# Tuning a nanobody against a DUF4019 domain-containing protein

The target is a DUF4019 domain-containing protein from Paenibacillaceae: MRKSYLKEIVYTLLCGSVIIMSGCTATSTNGNVNNDQPMQRQSKISVEEAETLKELADVWANALKTRDGKPRYEMMSEQAKEKFKQEQIGRSGEDWNFIIGDSSPWVVDYEINMEGMTATITYLTETSEPAKYSMQETVTFIKEQDTFVVDTYQTIF

The starting binder is a nanobody (VHH): QVQLQESGGGLVQPGGSLRLSCAASGFTLSDHAMRWYRQAPGEEREFVAFINRSGGRTNYADSVKGRFTISRDNGKNTLYLQMNSLKPEDTAVYFCVAEPFFFPDSWGQGTQVTVSS

A model of the two together, with the target as the first chain:
Amino acid sequence: MRKSYLKEIVYTLLCGSVIIMSGCTATSTNGNVNNDQPMQRQSKISVEEAETLKELADVWANALKTRDGKPRYEMMSEQAKEKFKQEQIGRSGEDWNFIIGDSSPWVVDYEINMEGMTATITYLTETSEPAKYSMQETVTFIKEQDTFVVDTYQTIF
Amino acid sequence: QVQLQESGGGLVQPGGSLRLSCAASGFTLSDHAMRWYRQAPGEEREFVAFINRSGGRTNYADSVKGRFTISRDNGKNTLYLQMNSLKPEDTAVYFCVAEPFFFPDSWGQGTQVTVSS
């Protein structure tokens, strides 16, 4: 079975959720416009802040590897929490839970590239057969009072 | 290429029953959690039911709880939806979908269910 075949299966479910909730394409412009974003007003973040953002991005990425969305939810803005809730309702109904990723393929590793307050995460995945695929996610942080939260996230195929 | 073939739809009176089937070819059903969605004309697709890989965990949209049962036979590579006590608002095209978390897309053509008095 080809890798693209499994990727199409995964995308069908994600698109199904997005089509139902409009989540995956509603913010598709987030990833291509760092020039006009609030980040320009916060382009100079401290070394300590950059380290904190990298640690949060790692928690975010690792949550997919462990298939537990609760660490992600707990670092979201209210806007991002509402999006996540609607995505989970679209996948599992009103008795939604924090489980993310419940089928093949599985995340086995990831790499994080930080650019200001935006993380680009590249995931390596495997099927139940010994094959690996990759996908990307873009995650944008904002500062709320004295903490950083995830305000937007989008899967890139 | 993955193919999911829905069948078992039809015309039924309110209160009636139908059993939908989803035959999978080109992949192993037991590697995937499976879902049923439905779409009425002019409406967005709506979640109906979920079943995990082993069949040990299921969930339903509130509108169908107690009336619909999702099940799977991994030995036959087939997913089912038993629909009882059907109502006119259950009228839709029904789709089975595997939910691999990461990548879009292939909805089959679905199977039409029409509940009409």
């Amino acid at each position: 079975m080809r890798k693209s075949y499994l990727k199409e299966i995964v995308y069908t479910l994600l698109c199904g959720s997005v089509i139902i909730m409009s989540g995956c394409t509603a913010t598709s412009t987030n990833g291509n416009v760092n020039n006009d974003q609030p980040m320009q007003r916060q382009s100079k973040i401290s070394v300590e802040e950059a380290e904190t953002l990298k640690e949060l991005a790692d928690v975010w990425a690792n949550a997919l590897k462990t298939r537990d969305g609760k660490p992600r939810y707990e670092m979201m803005s209210e806007q991002a929490k509402e999006k996540f809730k609607q995505e989970q309702i679209g996948r599992s109904g009103e008795d939604w839970n924090f489980i993310i990723g419940d089928s093949s393929p599985w995340v086995v590793d990831y790499e994080i590239n930080m650019e200001g307050m935006t993380a680009t995460i590249t995931y390596l995945t495997e099927t139940s057969e010994p094959a690996k695929y990759s996908m990307q996610e873009t995650v944008t942080f904002i500062k709320e009072q004295d903490t950083f939260v995830v305000d937007t996230y989008q899967t890139i195929f | 290429q993955v193919q999911l073939q829905e069948s078992g739809g039809g015309l039924v009176q309110p209160g009636g029953s139908l059993r939908l089937s989803c035959a999978a070819s080109g992949f192993t059903l037991s590697d995937h959690a499976m879902r049923w969605y439905r779409q009425a004309p002019g409406e967005e697709r709506e979640f109906v039911a979920f079943i995990n890989r082993s069949g040990g965990r299921t969930n339903y949209a509130d509108s169908v709880k107690g009336r619909f049962t999702i099940s799977r036979d991994n030995g036959k590579n087939t997913l089912y939806l038993q629909m009882n006590s059907l109502k006119p608002e259950d009228t839709a095209v029904y789709f089975c979908v595997a939910e691999p978390f990461f990548f879009p897309d292939s909805w089959g053509q679905g199977t039409q269910v029409t509940v009409s008095s």

The site centers on the target's G90 to P105 stretch, a helix end and loop carrying charged R91 and D102, with hydrophobic L64, M135 and F157 nearby. In the starting binder, CDR1 residues D31 to A33 lie along target D102 to S104. Binder R35 and E99 form salt bridges with target D102 and R91, respectively, while CDR3 phenylalanines F101 to F103 rest against target R91, M135 and F157.

All structures and binding outcomes here are computed predictions, not measurements. Numbering is sequential along each chain, without an antibody scheme. Each candidate is compared with its parent, the best design so far.

## 1. E99L and P100K

For E99L with P100K in CDR3, predicted binding is much lower. Leucine cannot keep binder E99's salt bridge to target R91, and lysine adds a positive charge where binder P100 had no stable contact. No reliable complex emerges. Losing the charge pair is a plausible cause, but the substitutions are not separated. The starting design remains the parent.

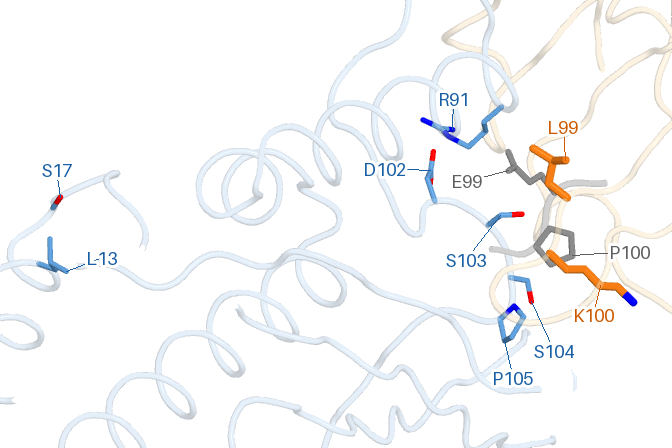
E99L and P100K, with old side chains in gray, new ones in orange, and target residues including R91 and D102 in blue. The close-ups each come from a single predicted structure, whose polar contacts are dashed; the description keeps to bonds found in a majority of the models.

## 2. A98G

A98G, placed in the parent's CDR3, leaves predicted binding about where it was. Alanine has no consistent target contact, and glycine only grazes target S103 in a shifted pose. The methyl group seems to matter little, and the parent stays.

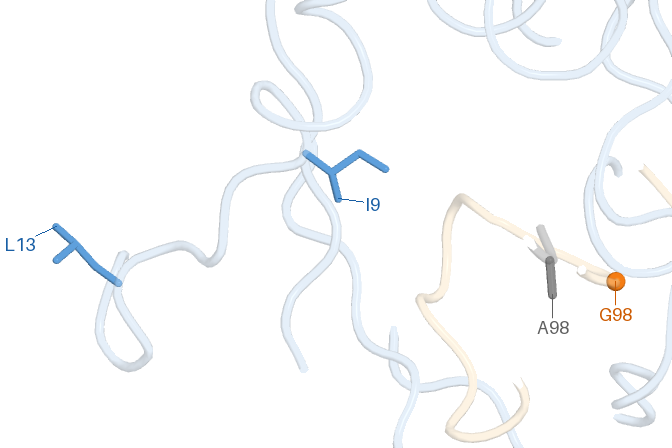
A98G with target I9 and L13.

## 3. H32R and F103Y

On this prediction, H32R with F103Y would make binding little different. In CDR1, histidine's packing against target S103 and S104 gives way to glancing arginine contacts. In CDR3, the aromatic ring moves from target F157 to P105 as the pose adjusts. The rearrangement brings no clear benefit, so neither substitution is kept.

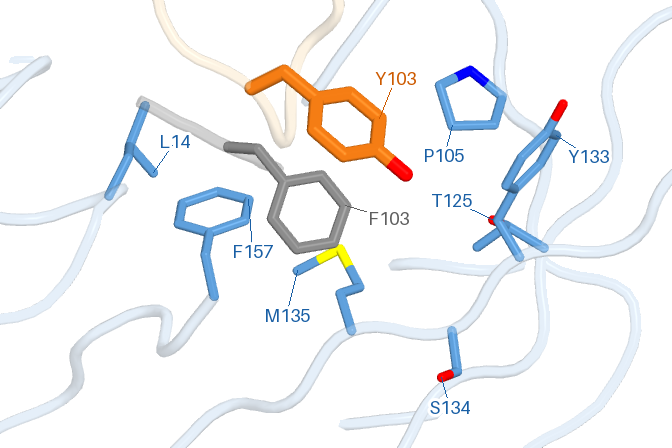
F103Y with target residues including P105, M135 and F157.

## 4. A33V and N59L

For A33V with N59L, computed binding is far lower, and the binder cannot be placed with confidence. In the parent, CDR1's A33 sits against target D102, and CDR2's N59 hydrogen-bonds to the backbone of target S92. Valine adds bulk and leucine removes a polar amide. Either could contribute, and both are dropped.

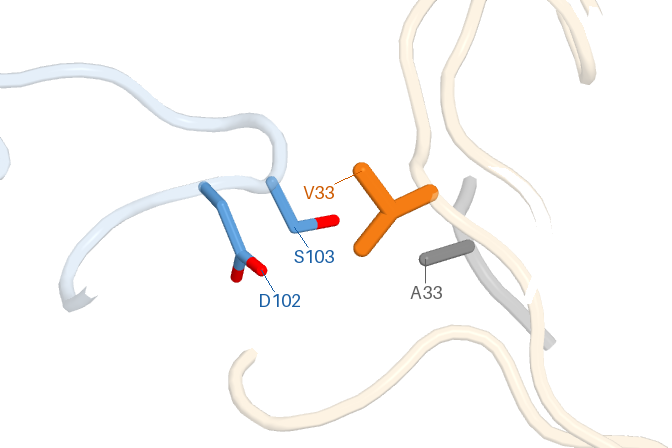
A33V with target D102 and S103.

## 5. F102L

Putting F102L into the parent's CDR3 leaves modeled binding essentially unchanged. Phenylalanine rests on target M135, whereas leucine only brushes target L13, L64 and F157. Binder R35 loses its salt bridge to target D102 while binder R53 gains contact there, so losses and gains may cancel. The parent is retained.

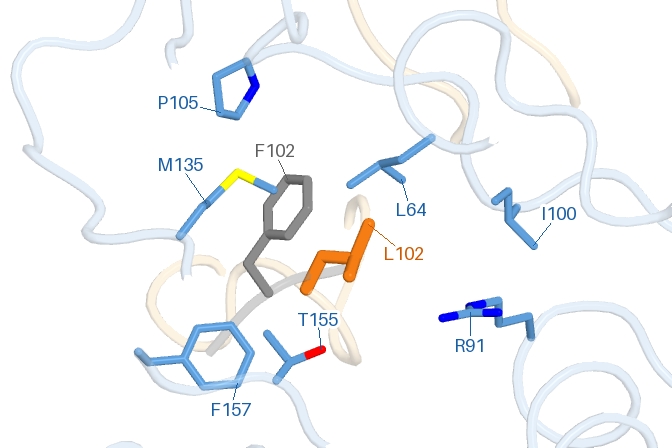
F102L with target residues including L64, M135 and F157.

## 6. G26E and R35Q

On this prediction, G26E with R35Q in CDR1 would make binding much weaker. Binder G26 has no stable contact, but R35 lies against target R91, hydrogen-bonds to its backbone and pairs with target D102. That makes the shorter, neutral glutamine the likelier cause, although the pair yields no dependable pose to check. Neither is kept.

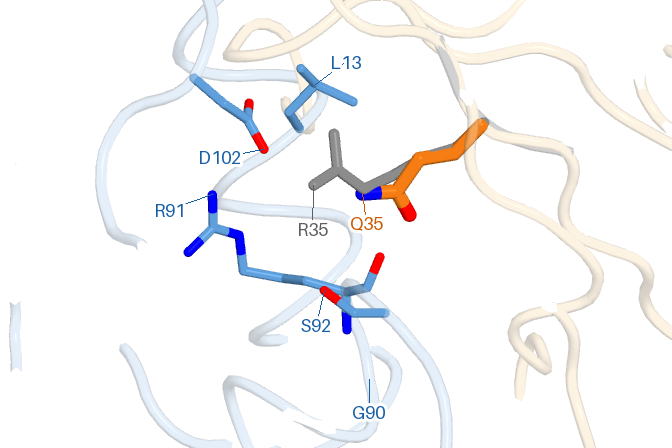
R35Q laid onto the parent's pose, with target residues including R91 and D102.

## 7. F103L

For F103L in CDR3, predicted binding is higher. The local contacts do not explain this, since phenylalanine lies against target F157 and leucine merely skims target V10. The gain may come from the shifted pose, where binder R53 picks up packing and a backbone hydrogen bond with target D102, even as binder R35 loses its salt bridge. This candidate becomes the parent.

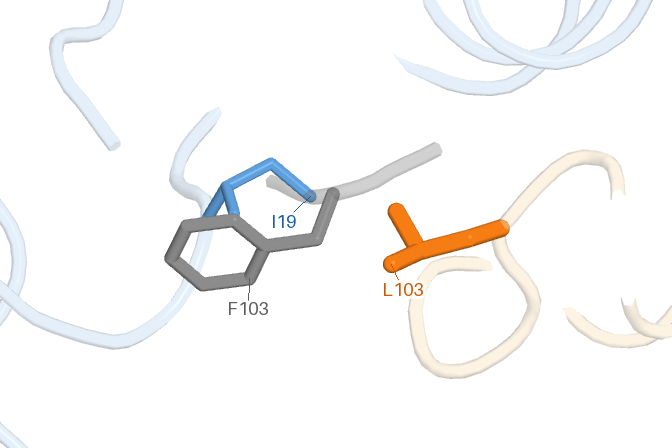
F103L, with the old binder laid onto the new pose and target I19 drawn.

## 8. R57P

R57P, placed in the parent's CDR2, shifts predicted binding sharply for the worse. Arginine lies along target I99, while proline hardly reaches target N97, and the pose moves. Proline also restricts the backbone and removes its amide hydrogen, so it may distort the loop. It is not carried forward.

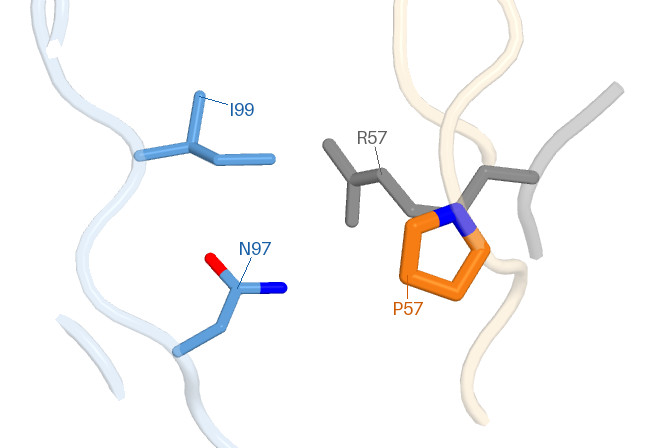
R57P with target N97 and I99.

## 9. L29F, H32K and L103F

On this prediction, L29F, H32K and L103F together would make binding stronger. In CDR1, position 29 makes no lasting contact either way, while K32 replaces histidine's packing with a hydrogen bond to the backbone of target S104. The restored CDR3 F103 now meets target P105.

Elsewhere, binder R57 gains a salt bridge to target D102, and binder E99 a hydrogen bond to the backbone of target S103. A better polar fit to this loop may explain the gain, though no single substitution can be credited. All three enter the parent.

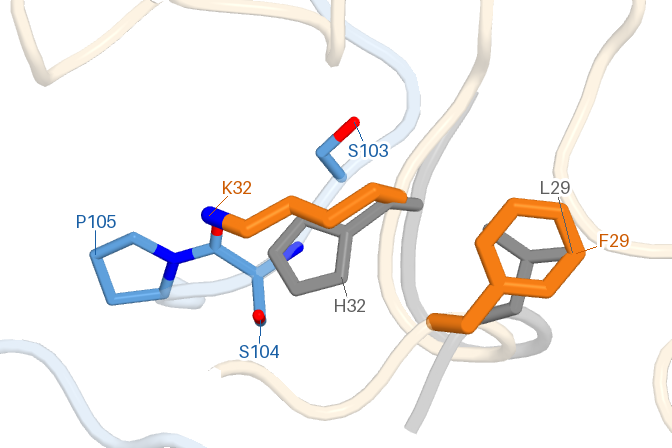
H32K and L29F with target S103, S104 and P105.

## 10. A33V, F50D and D105Y

For A33V, F50D and D105Y combined, expected binding is far lower, with no trustworthy pose. Binder A33 and CDR2's F50 both touch target D102 in the parent, while CDR3's D105 has no regular partner. Aspartate at position 50 could repel target D102 and valine could crowd it, but their shares are unknown. The parent stands.

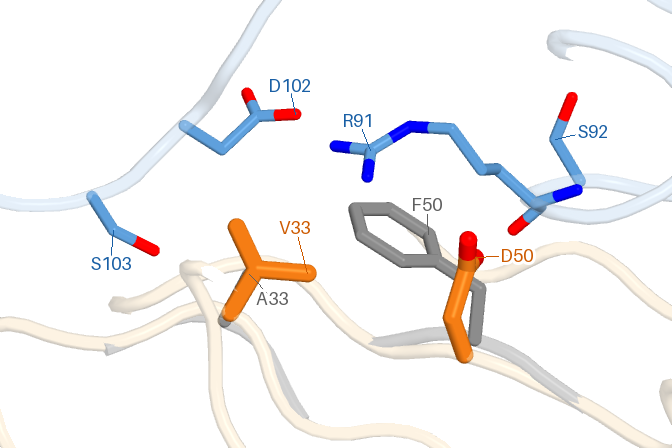
A33V and F50D laid onto the parent's pose, with target R91, S92, D102 and S103.

## 11. E99D

E99D, placed in the parent's CDR3, shifts predicted binding unfavorably. Glutamate forms a salt bridge with target R91 and hydrogen-bonds to target D102 and S103. Aspartate retains only a faint touch on that serine. The charge is the same but the side chain is one methylene shorter, which suggests that reach matters. E99 stays.

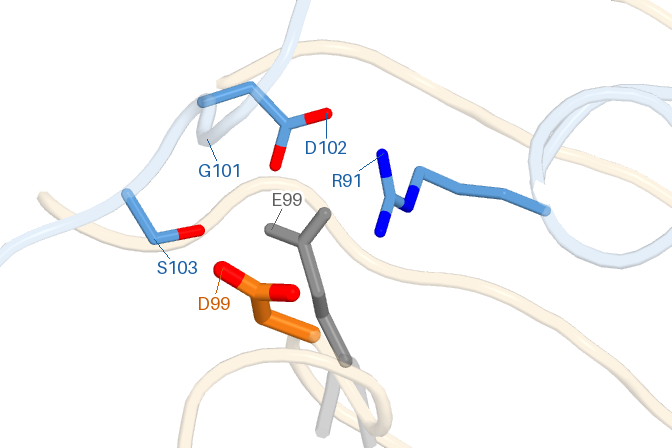
E99D with target R91, G101, D102 and S103.

## 12. R35L

On this prediction, R35L in CDR1 would make binding much weaker, and no convincing complex forms. Leucine's side chain cannot replace arginine's hydrogen bond to the backbone of target R91. This parent already lacks the salt bridge from binder R35 to target D102, so the arginine's packing and hydrogen bonding appear valuable in themselves, despite the nearby positive charge. R35 stays.

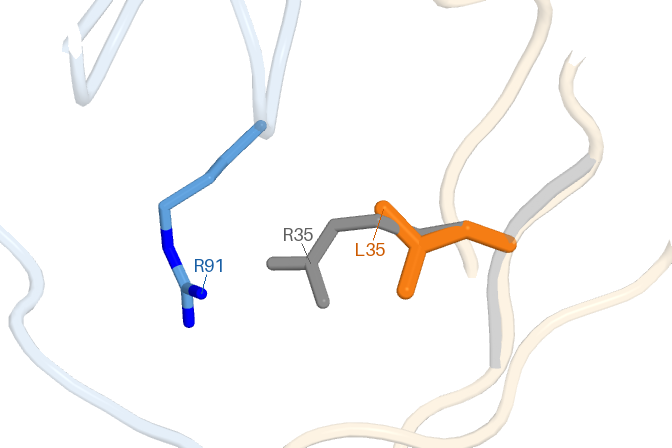
R35L laid onto the parent's pose, with target R91.

## 13. A33V

For A33V alone in CDR1, modeled binding is lower. Valine keeps alanine's contact with target D102 and its backbone hydrogen bond to target S103, but the pose shifts and binder R57 loses its salt bridge. The branched side chain probably fits only at a cost to other contacts. Alanine is retained.

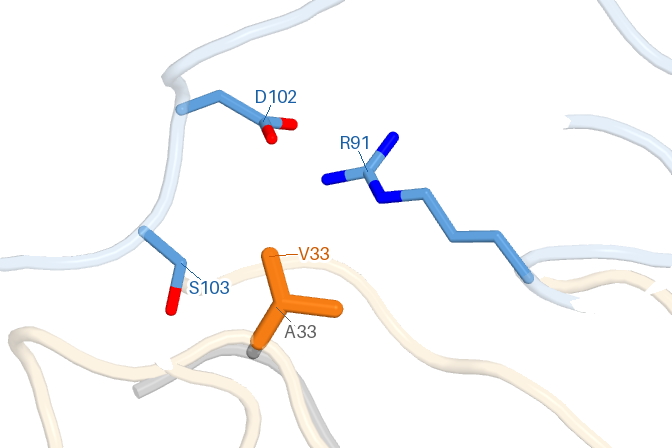
A33V with target R91, D102 and S103.

## 14. P104I and D105E

P104I and D105E, placed in the parent's CDR3, leave predicted binding roughly where it was. Proline's contact with target Y11 disappears, and neither acid at binder position 105 engages the target consistently. This end of the loop seems tolerant, but the pair is not adopted.

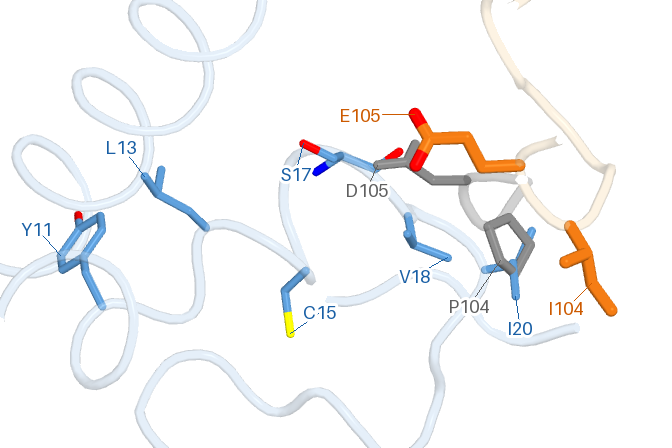
P104I and D105E with target residues including Y11 and L13.

## 15. P100H and F102P

On this prediction, P100H with F102P in CDR3 would make binding much stronger. Binder position 100 goes from no stable contact to lightly touching target S104 and P105. Binder P102 keeps phenylalanine's contacts with target L64 and M135 but gives up target P105.

In the new pose, binder F101 gains a backbone hydrogen bond to target R67, binder F103 reaches target T125, and binder R53 takes over from R57 in pairing with target D102. Moving the proline may reshape CDR3 to seat its aromatic rings better, though neither substitution is tested alone. Both join the parent.

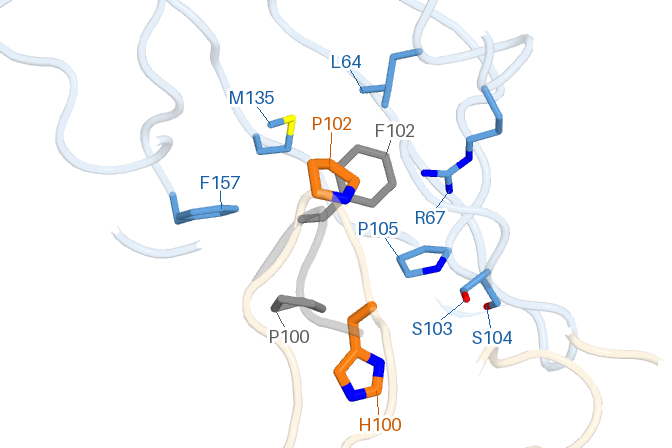
F102P and P100H with target residues including L64, R67, P105 and M135.

## 16. R57S and F101M

For R57S with F101M, predicted binding is about steady. In CDR2, serine gives up only marginal contacts with target N97 and I99. In CDR3, methionine preserves the backbone hydrogen bond to target R67 and packing against target I100 and G101, but loses target L64 and R91. The ring seems dispensable in this pairing. The parent is unchanged.

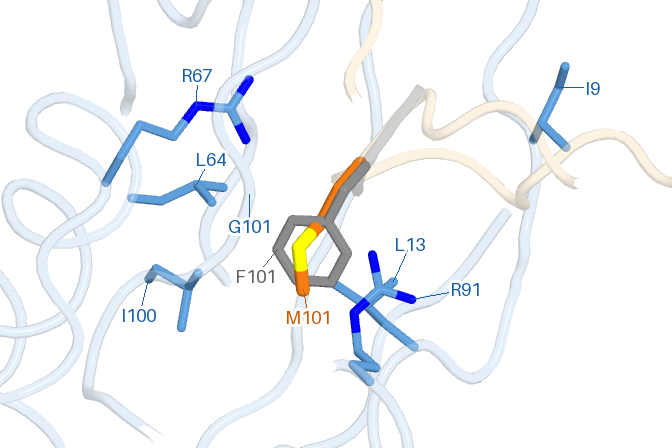
F101M with target residues including L64, R67, R91 and I100.

## The resulting design and what the target wants

Candidate 15 is the best overall. It carries L29F, H32K, P100H and F102P, and is predicted to bind far better than the start.

Its sequence is: QVQLQESGGGLVQPGGSLRLSCAASGFTFSDKAMRWYRQAPGEEREFVAFINRSGGRTNYADSVKGRFTISRDNGKNTLYLQMNSLKPEDTAVYFCVAEHFPFPDSWGQGTQVTVSS

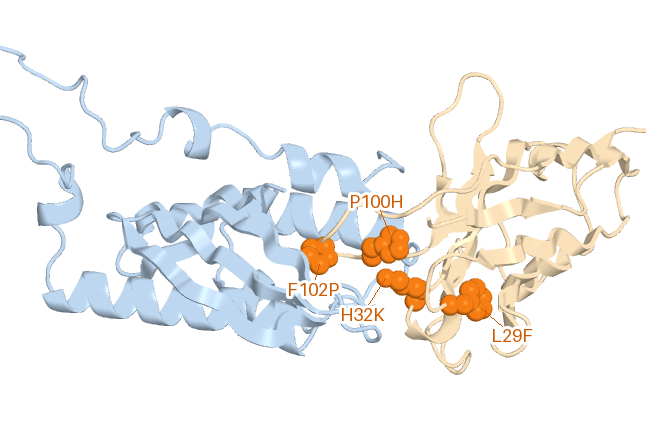
The whole final complex, with the target in pale blue, the binder in pale orange, and side chains that differ from the start as orange spheres.

The predictions favor long, charged side chains around target R91: binder R35 to hydrogen-bond with its backbone, and binder E99 to pair with its charge while reaching target D102 and S103. Along that target loop, they favor a small alanine at binder position 33. In the best model, binder D31 and K32 also hydrogen-bond to target S104, and binder R53 pairs with target D102.

The target's hydrophobic surface is best matched by a CDR3 with H100 and P102, where the proline meets target L64 and M135. Binder F103 covers target P105, T125, Y133, M135 and F157, although leucine at that position does better in the starting context. Binder position 101 appears to accept phenylalanine or methionine.

The predictions argue against shortening binder E99, replacing R35 with leucine, enlarging A33 to valine or putting proline at position 57. An acid at binder position 50, facing target D102, is also suspect, though that evidence comes only from combined substitutions.